# Designing a nanobody against an ArsC family protein

The target, an ArsC family protein from the Terrabacteria group: MRILIGLKRCSTCKNVEKILKDKNLVYEYREIDKHRPTKDELSAWAKNYGVPLSKLFNTSGVIYREQHLAERRKSMSEDEQIELLAGNGMLVKRPILLSDEPGEPSILVGRDISKKIDAANAVSTAKN

The starting nanobody, numbered sequentially along its chain: QVQLQESGGGLVQSGGSLRLSCAASRNIFSLYSMGWYRQAPGNQRELVASIIAGVTIYYVDSVKGRFTISRDIAENTVYLQMNSLNPEDTAVYYCKGDLRRGGVERYYWGKGTQVTVSS

Folding the sequences together gives this model.
Amino acid sequence: MRILIGLKRCSTCKNVEKILKDKNLVYEYREIDKHRPTKDELSAWAKNYGVPLSKLFNTSGVIYREQHLAERRKSMSEDEQIELLAGNGMLVKRPILLSDEPGEPSILVGRDISKKIDAANAVSTAKN
Amino acid sequence: QVQLQESGGGLVQSGGSLRLSCAASRNIFSLYSMGWYRQAPGNQRELVASIIAGVTIYYVDSVKGRFTISRDIAENTVYLQMNSLNPEDTAVYYCKGDLRRGGVERYYWGKGTQVTVSS
């Protein structure tokens, strides 16, 4: 099972969809603005599955810059930062790929998706 | 080794409800994913519902709004509440667990429980 969390109009998200489709990898799409990551999900990803909070923020986004989050985060607890992310899906870095497929990384974010999926699937396709 | 045992299957009339349970022999908090699959005669086993990364829930479209997956960490149990059942839900239902530790992956399957929905 693969869940791609992203924004349909986002070029990076479209590129990851193309890579998955070109490799015949089945996935479900979850729209980050309609079904945003929950507090429980963000907490699990950061605390249990080793995704740094700095990677979960959409640092190139307008909201991140206008709210001065690069500086404000320095004085915020981990739970406070998770609350910010849970309150606005547009603050969350996209795309995110969740996978329980054999040989695939559990959680990938942003640019890591294309790099790591290529490496994992190179091993899988070599089984023939 | 993780052992999974399903229970709660049976015969129910169309429109009825059942709750399936999957008891695990070890702490389910350590499982990366747990889920329910079903297999009708002559068909491939298909995903029904899954909990991934401990908290992320997925349902196939045919069960959305009717089925609810949940877990009880203290009881080491995953549930599938099935409402508004129809004859197309008739299948053997299987519990699956996915243990990921240090880059090693292990998959565990229960033996299955029969669900039969009469018209």

Every structure here is predicted, and every binding outcome is inferred from those predictions rather than measured.

## CDR1, CDR3 and the target's D100 loop

What does Y32I do in the binder's CDR1? Predicted binding is greatly reduced relative to the baseline, the best design so far, which here is the starting one. Y32 rests against the target's Y49, S99, D100 and S106 and hydrogen-bonds to the backbone of S99 and S106. Isoleucine is shorter and lacks a hydroxyl, but the mutant cannot be placed reliably on the target, so its contacts are unknown.

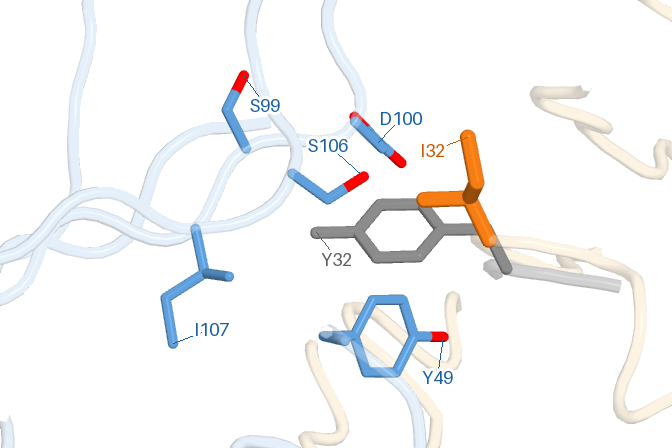
Y32I beside the target's Y49, S99, D100 and S106, with the old side chain gray, the new one orange and target residues blue. Each close-up shows one of several predicted models, with close polar atoms joined by dashes; only those that persist from model to model count as bonds in the text.

How does E105V fare in CDR3? It is predicted to weaken binding and is dropped. The glutamate lies against the target's P102 and hydrogen-bonds to the backbone of G103, whereas valine keeps no lasting contact. A new hydrogen bond from the binder's Y107 to the target's D100 backbone apparently does not compensate.

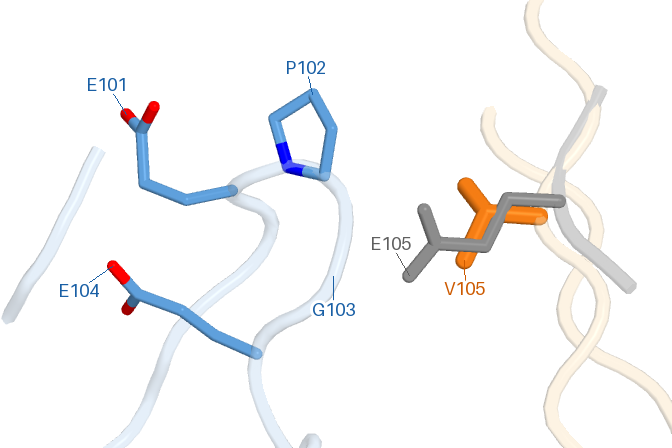
E105V with target residues E101 to E104.

What happens with Y32V? This mutant is far inferior by the score. Valine only grazes the target's S106 and makes neither of tyrosine's hydrogen bonds. Contacts shift in CDR2, and the binder's R100 loses its bond to the target's S99 backbone. A short, nonpolar side chain seems unable to engage this polar site.

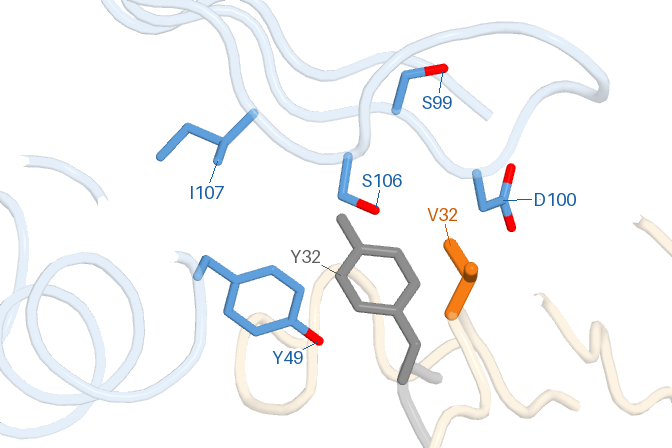
Y32V with the target's Y49, S99, D100 and S106.

What is the effect of Y107S in CDR3? It is predicted to be strongly deleterious. The tyrosine ring sits against the target's P102, a common pairing of aromatic and proline rings that serine cannot reproduce. That loss may be the cause, although the mutant's placement is too uncertain to tell.

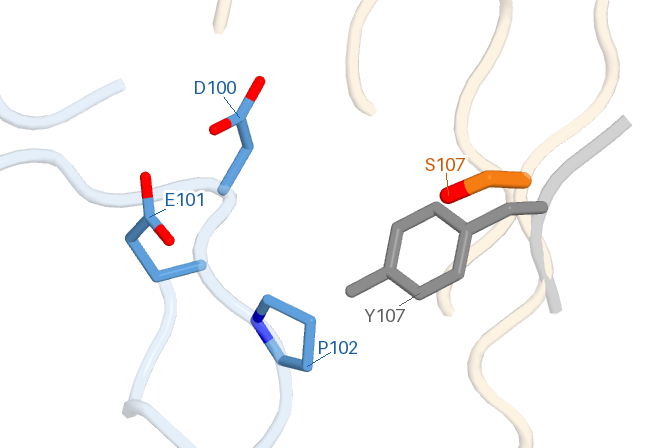
Y107S with the target's D100, E101 and P102.

How does Y32R compare? Predicted binding is improved, and the mutant becomes the baseline. Arginine gives up tyrosine's contact with the target's Y49, but lies against D100 and hydrogen-bonds to the backbone of D100, E101 and E104. A long, positive hydrogen-bond donor plausibly suits this acidic loop. CDR2 also adjusts, with the binder's I52 and A53 now meeting the target's L98.

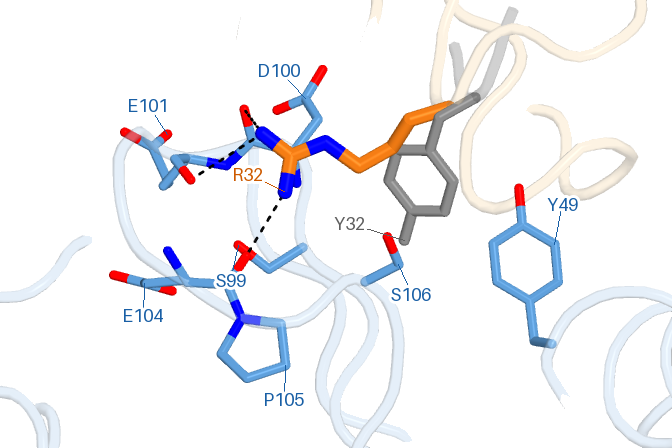
Y32R with target residues including Y49, D100, E101 and E104.

What does D98N do in CDR3? The change is predicted to weaken binding, so aspartate stays. The binder's D98 sits near the target's D100, and asparagine replaces that pairing of like charges with a hydrogen bond to the D100 backbone. However, the binder's R32 loses its own bond to that backbone while gaining one to the target's S106. Perhaps the aspartate helps position the arginine.

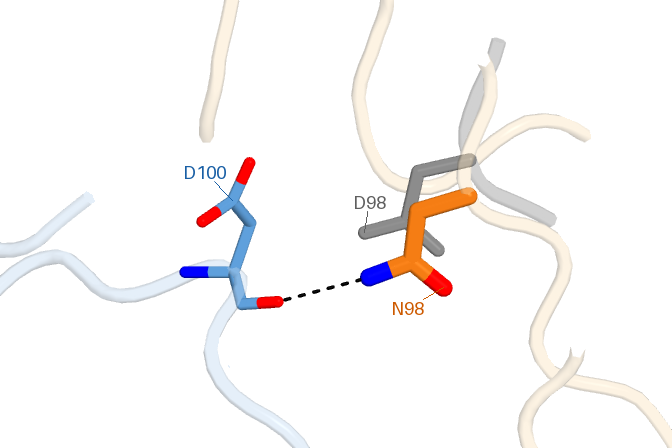
D98N with the target's D100.

How does E105W fare? Predicted binding falls sharply. Despite its size, tryptophan only brushes the target's P102 and lacks glutamate's hydrogen bond to G103. The binder's R100 also loses its bond to the target's E104 backbone. Together with valine, this suggests that hydrophobic bulk is no substitute for a hydrogen-bond acceptor here.

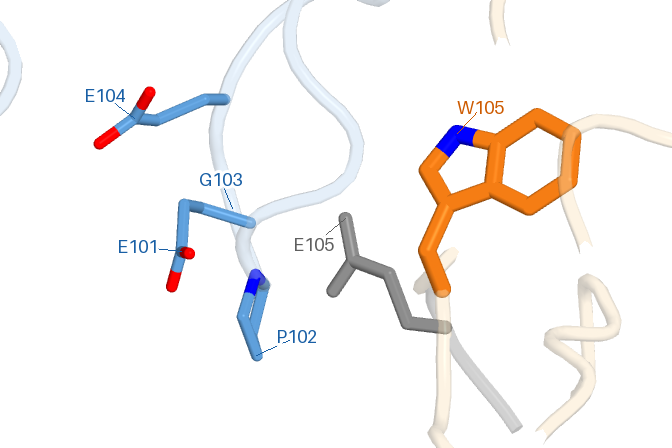
E105W with target residues E101 to E104.

## CDR2 and the margins of the interface

What happens when M34I in CDR1 and I57T in CDR2 are made together? The mutant is superior by the score, and both changes enter the baseline. Position 34 has no steady target contact before or after, and T57 adds only a glancing one with the target's I3. The binder's K64 gains a salt bridge to the target's E28 and V55 meets the target's D40, while the binder's Y107 loses a hydrogen bond to the target's D100 backbone. The benefit may be indirect, and neither change can be credited alone.

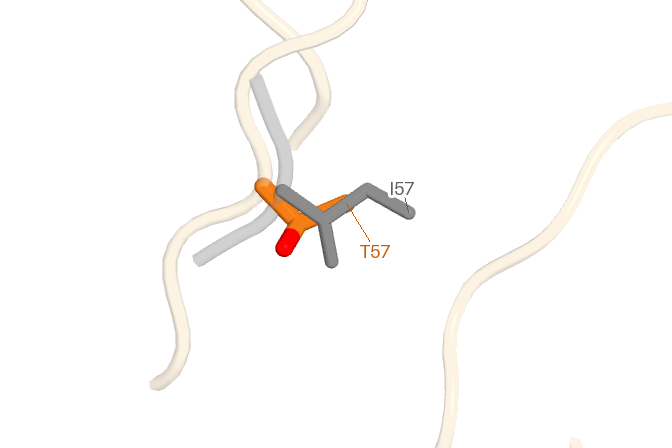
I57T, with no target residue near enough to be drawn.

What is the effect of R106Y in CDR3? It is predicted to be neutral and is not carried forward. Neither side chain stays in contact with the target, which probably explains why so different a residue is tolerated. The binder's I52 loses contact with the target's D100, at no evident cost.

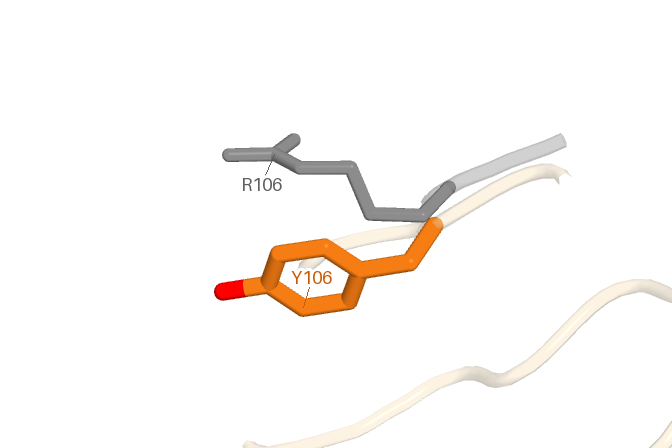
R106Y, with no target residue near enough to be drawn.

How does V55I compare in CDR2? Predicted binding is greatly reduced. Both side chains lie against the target's D40 and E41, so the contacts do not explain the result. There may be little room for an extra carbon, but that is conjecture.

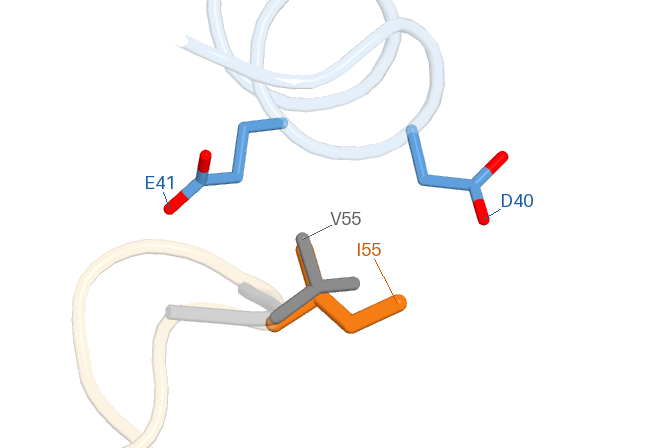
V55I with the target's D40 and E41.

## CDR1 beside the target's D100

What does R32I do? It is predicted to weaken binding greatly. Isoleucine still touches the target's D100, but arginine's backbone hydrogen bonds to D100, E101 and E104 disappear. The binder's I52 and A53 also leave the target's L98. All the variants at position 32 fit the view that it needs reach and a hydrogen-bond donor, which tyrosine and arginine offer and isoleucine and valine lack.

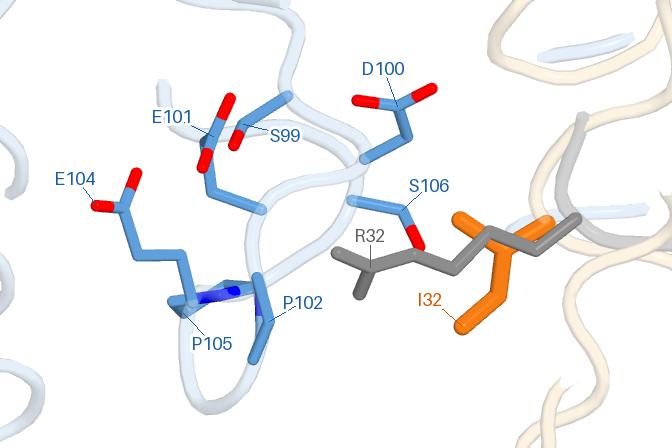
R32I with target residues including D100, E101 and E104.

How does the neighboring change S33L fare? The prediction is strongly deleterious. Serine nestles against the target's D100 and hydrogen-bonds to it, while leucine holds no steady contact. The binder's R32 also loses its bonds to the target's D100 and E101 backbone and bonds to Y49 instead. A larger, nonpolar side chain seems to dislodge this part of CDR1 from the acidic loop.

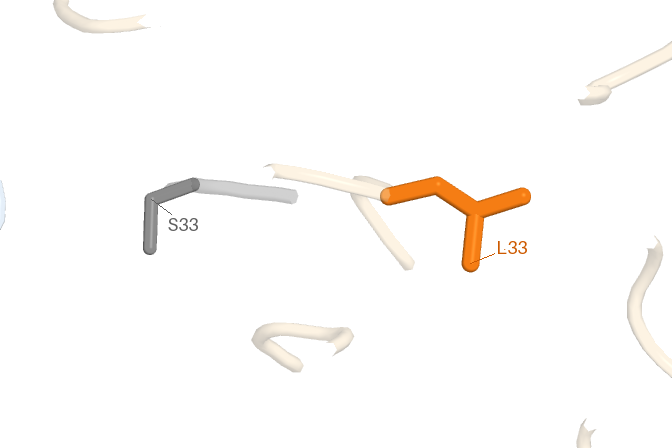
S33L, with the old binder laid onto the new pose and no target residue near enough to be drawn.

## The target's strands, loop and helical edge

What happens with Y58P in CDR2? Predicted binding is improved, making this mutant the baseline. Tyrosine touches the target's M1 and E28, and proline keeps only E28. Some other CDR2 contacts go too, but in CDR1, F29 now rests on the target's N48 and Y49, and the L31 backbone hydrogen-bonds to Y49. The smaller, more rigid residue may let the binder settle differently, with the gain arising far from the change.

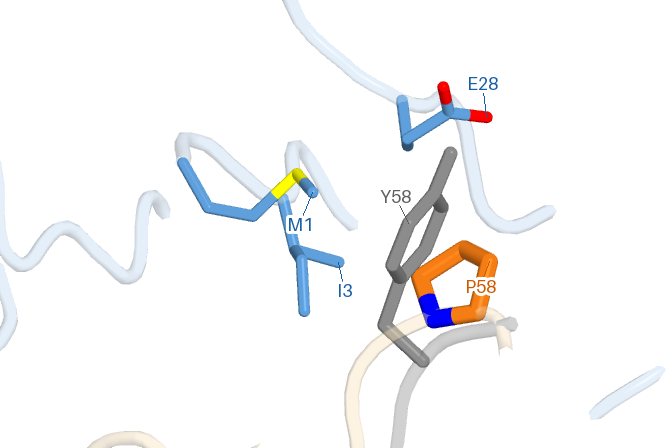
Y58P with the target's M1, I3 and E28.

What does D98N do on this baseline? Again it is inferior by the score. Asparagine now hardly reaches the target's D100. The binder's R32 trades its bond to the target's D100 backbone for bonds to S99 and S106, and the binder's E105 loses its bond to the target's G103. R32 is rearranged in both D98N mutants, which supports the idea that D98 helps organize its neighbors.

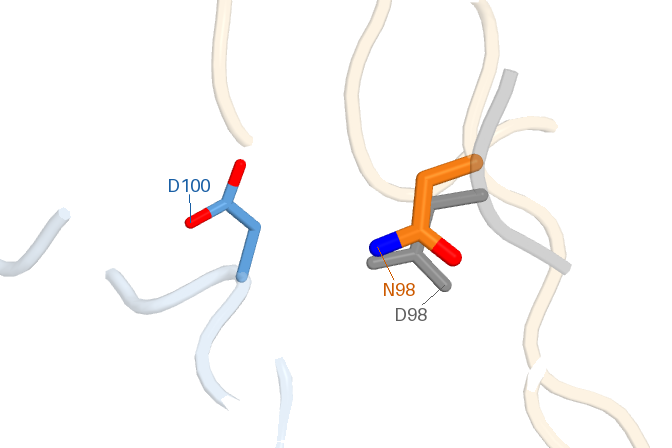
D98N with the target's D100.

What is the effect of E105P? It is predicted to be strongly deleterious. Proline keeps the contact with the target's P102 but loses the hydrogen bond to G103, and the binder's R32 slips off the target's S106. Valine, tryptophan and proline all lack the G103 bond, making it a likely part of glutamate's advantage. Proline may also constrain CDR3.

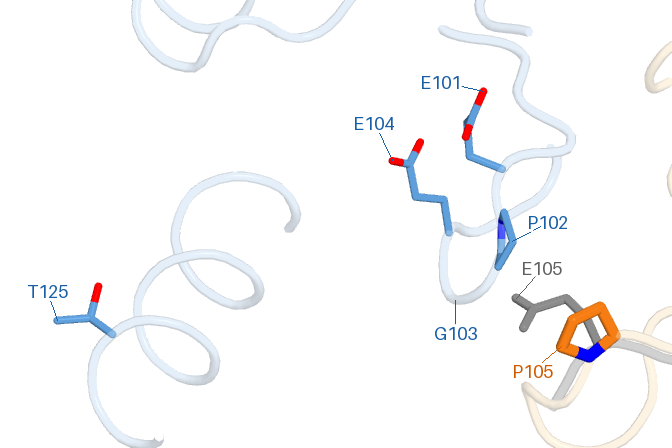
E105P with target residues including P102 and G103.

How does F29S compare in CDR1? Predicted binding is essentially unchanged, so phenylalanine stays. Its ring lies against the target's N48 and Y49. The serine still touches N48, and its backbone hydrogen-bonds to Y49, which may offset the lost ring contact.

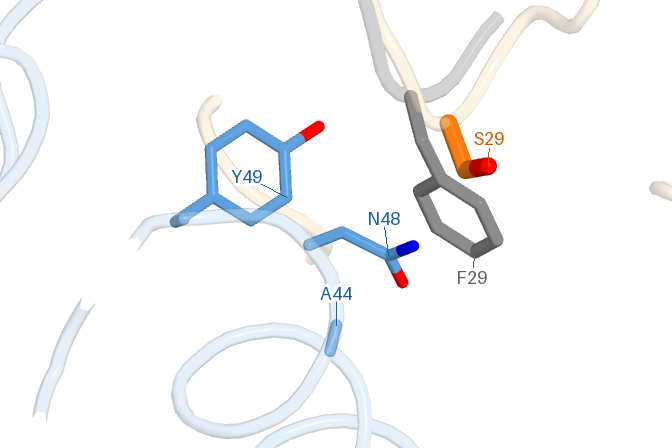
F29S with the target's A44, N48 and Y49.

What does I52V do in CDR2? The change is predicted to weaken binding and is dropped. Isoleucine spans the target's M1, L98, S99 and D100, whereas valine, one carbon smaller, reaches only S99 and D100. Losing the two hydrophobic partners is the likely cost.

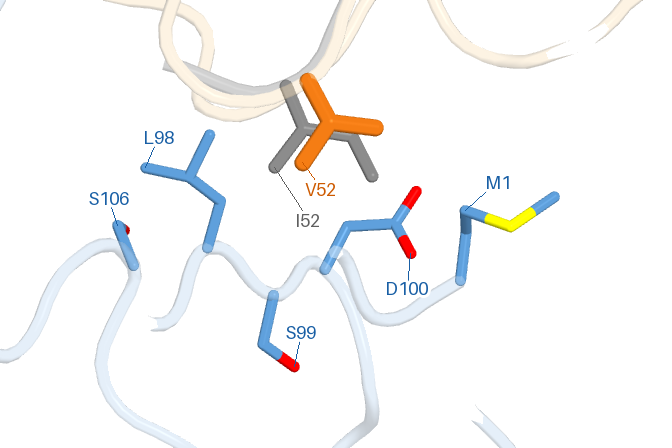
I52V with the target's M1, L98, S99 and D100.

How does F29Y fare? It is predicted to be beneficial and is kept. Tyrosine retains the contacts with the target's N48 and Y49, extends to A44 on the helix, and hydrogen-bonds to Y49 through its own backbone. Serine makes that backbone bond too without a predicted gain, so the advantage may lie in combining it with broader ring contact.

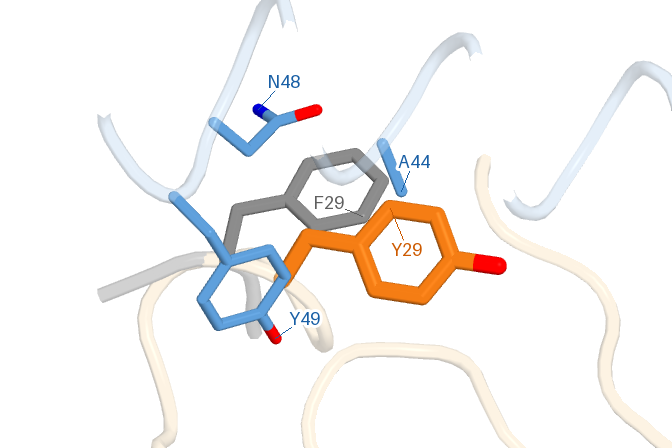
F29Y with the target's A44, N48 and Y49.

## The resulting design

The best design overall carries F29Y, Y32R, M34I, I57T and Y58P. Its predicted binding is greatly improved over the start, and its interface is modelled with confidence.

Its sequence: QVQLQESGGGLVQSGGSLRLSCAASRNIYSLRSIGWYRQAPGNQRELVASIIAGVTTPYVDSVKGRFTISRDIAENTVYLQMNSLNPEDTAVYYCKGDLRRGGVERYYWGKGTQVTVSS

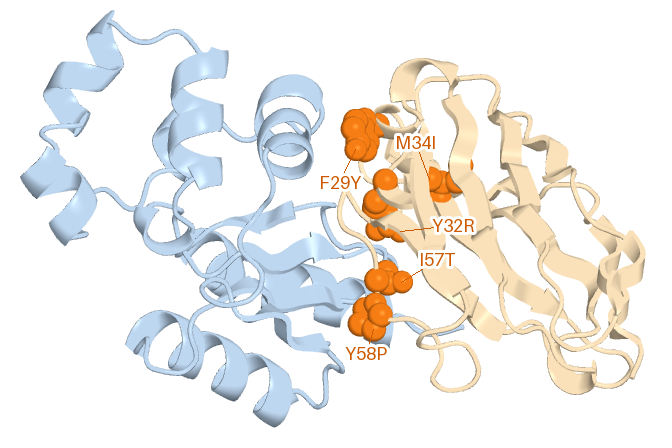
The whole final complex, with the target pale blue, the binder pale orange and side chains that differ from the start as orange spheres.

## What this target wants from a binder

At the target's acidic loop from D100 to S106, the predictions favor polar side chains that hydrogen-bond, largely to its backbone. On the binder, that means a long, positive donor at 32, a small hydroxyl at 33 and glutamate at 105. The binder's R100 also bonds to this loop, though it is never varied. Aspartate is preferred to asparagine at 98 despite the nearby like charge, and tyrosine to serine at 107.

Elsewhere, the predictions favor a close fit. The binder's I52 reaches the target's M1 and L98, V55 sits against the target's E41, W45 and L98, and Y29 covers the target's A44, N48 and Y49. Proline at 58 and the pair I34 and T57 are also favored, possibly for indirect reasons, while the binder's position 106 appears tolerant.

The predictions argue against short hydrophobic residues at 32, leucine at 33, nonpolar replacements at 105, shrinking I52 and enlarging V55.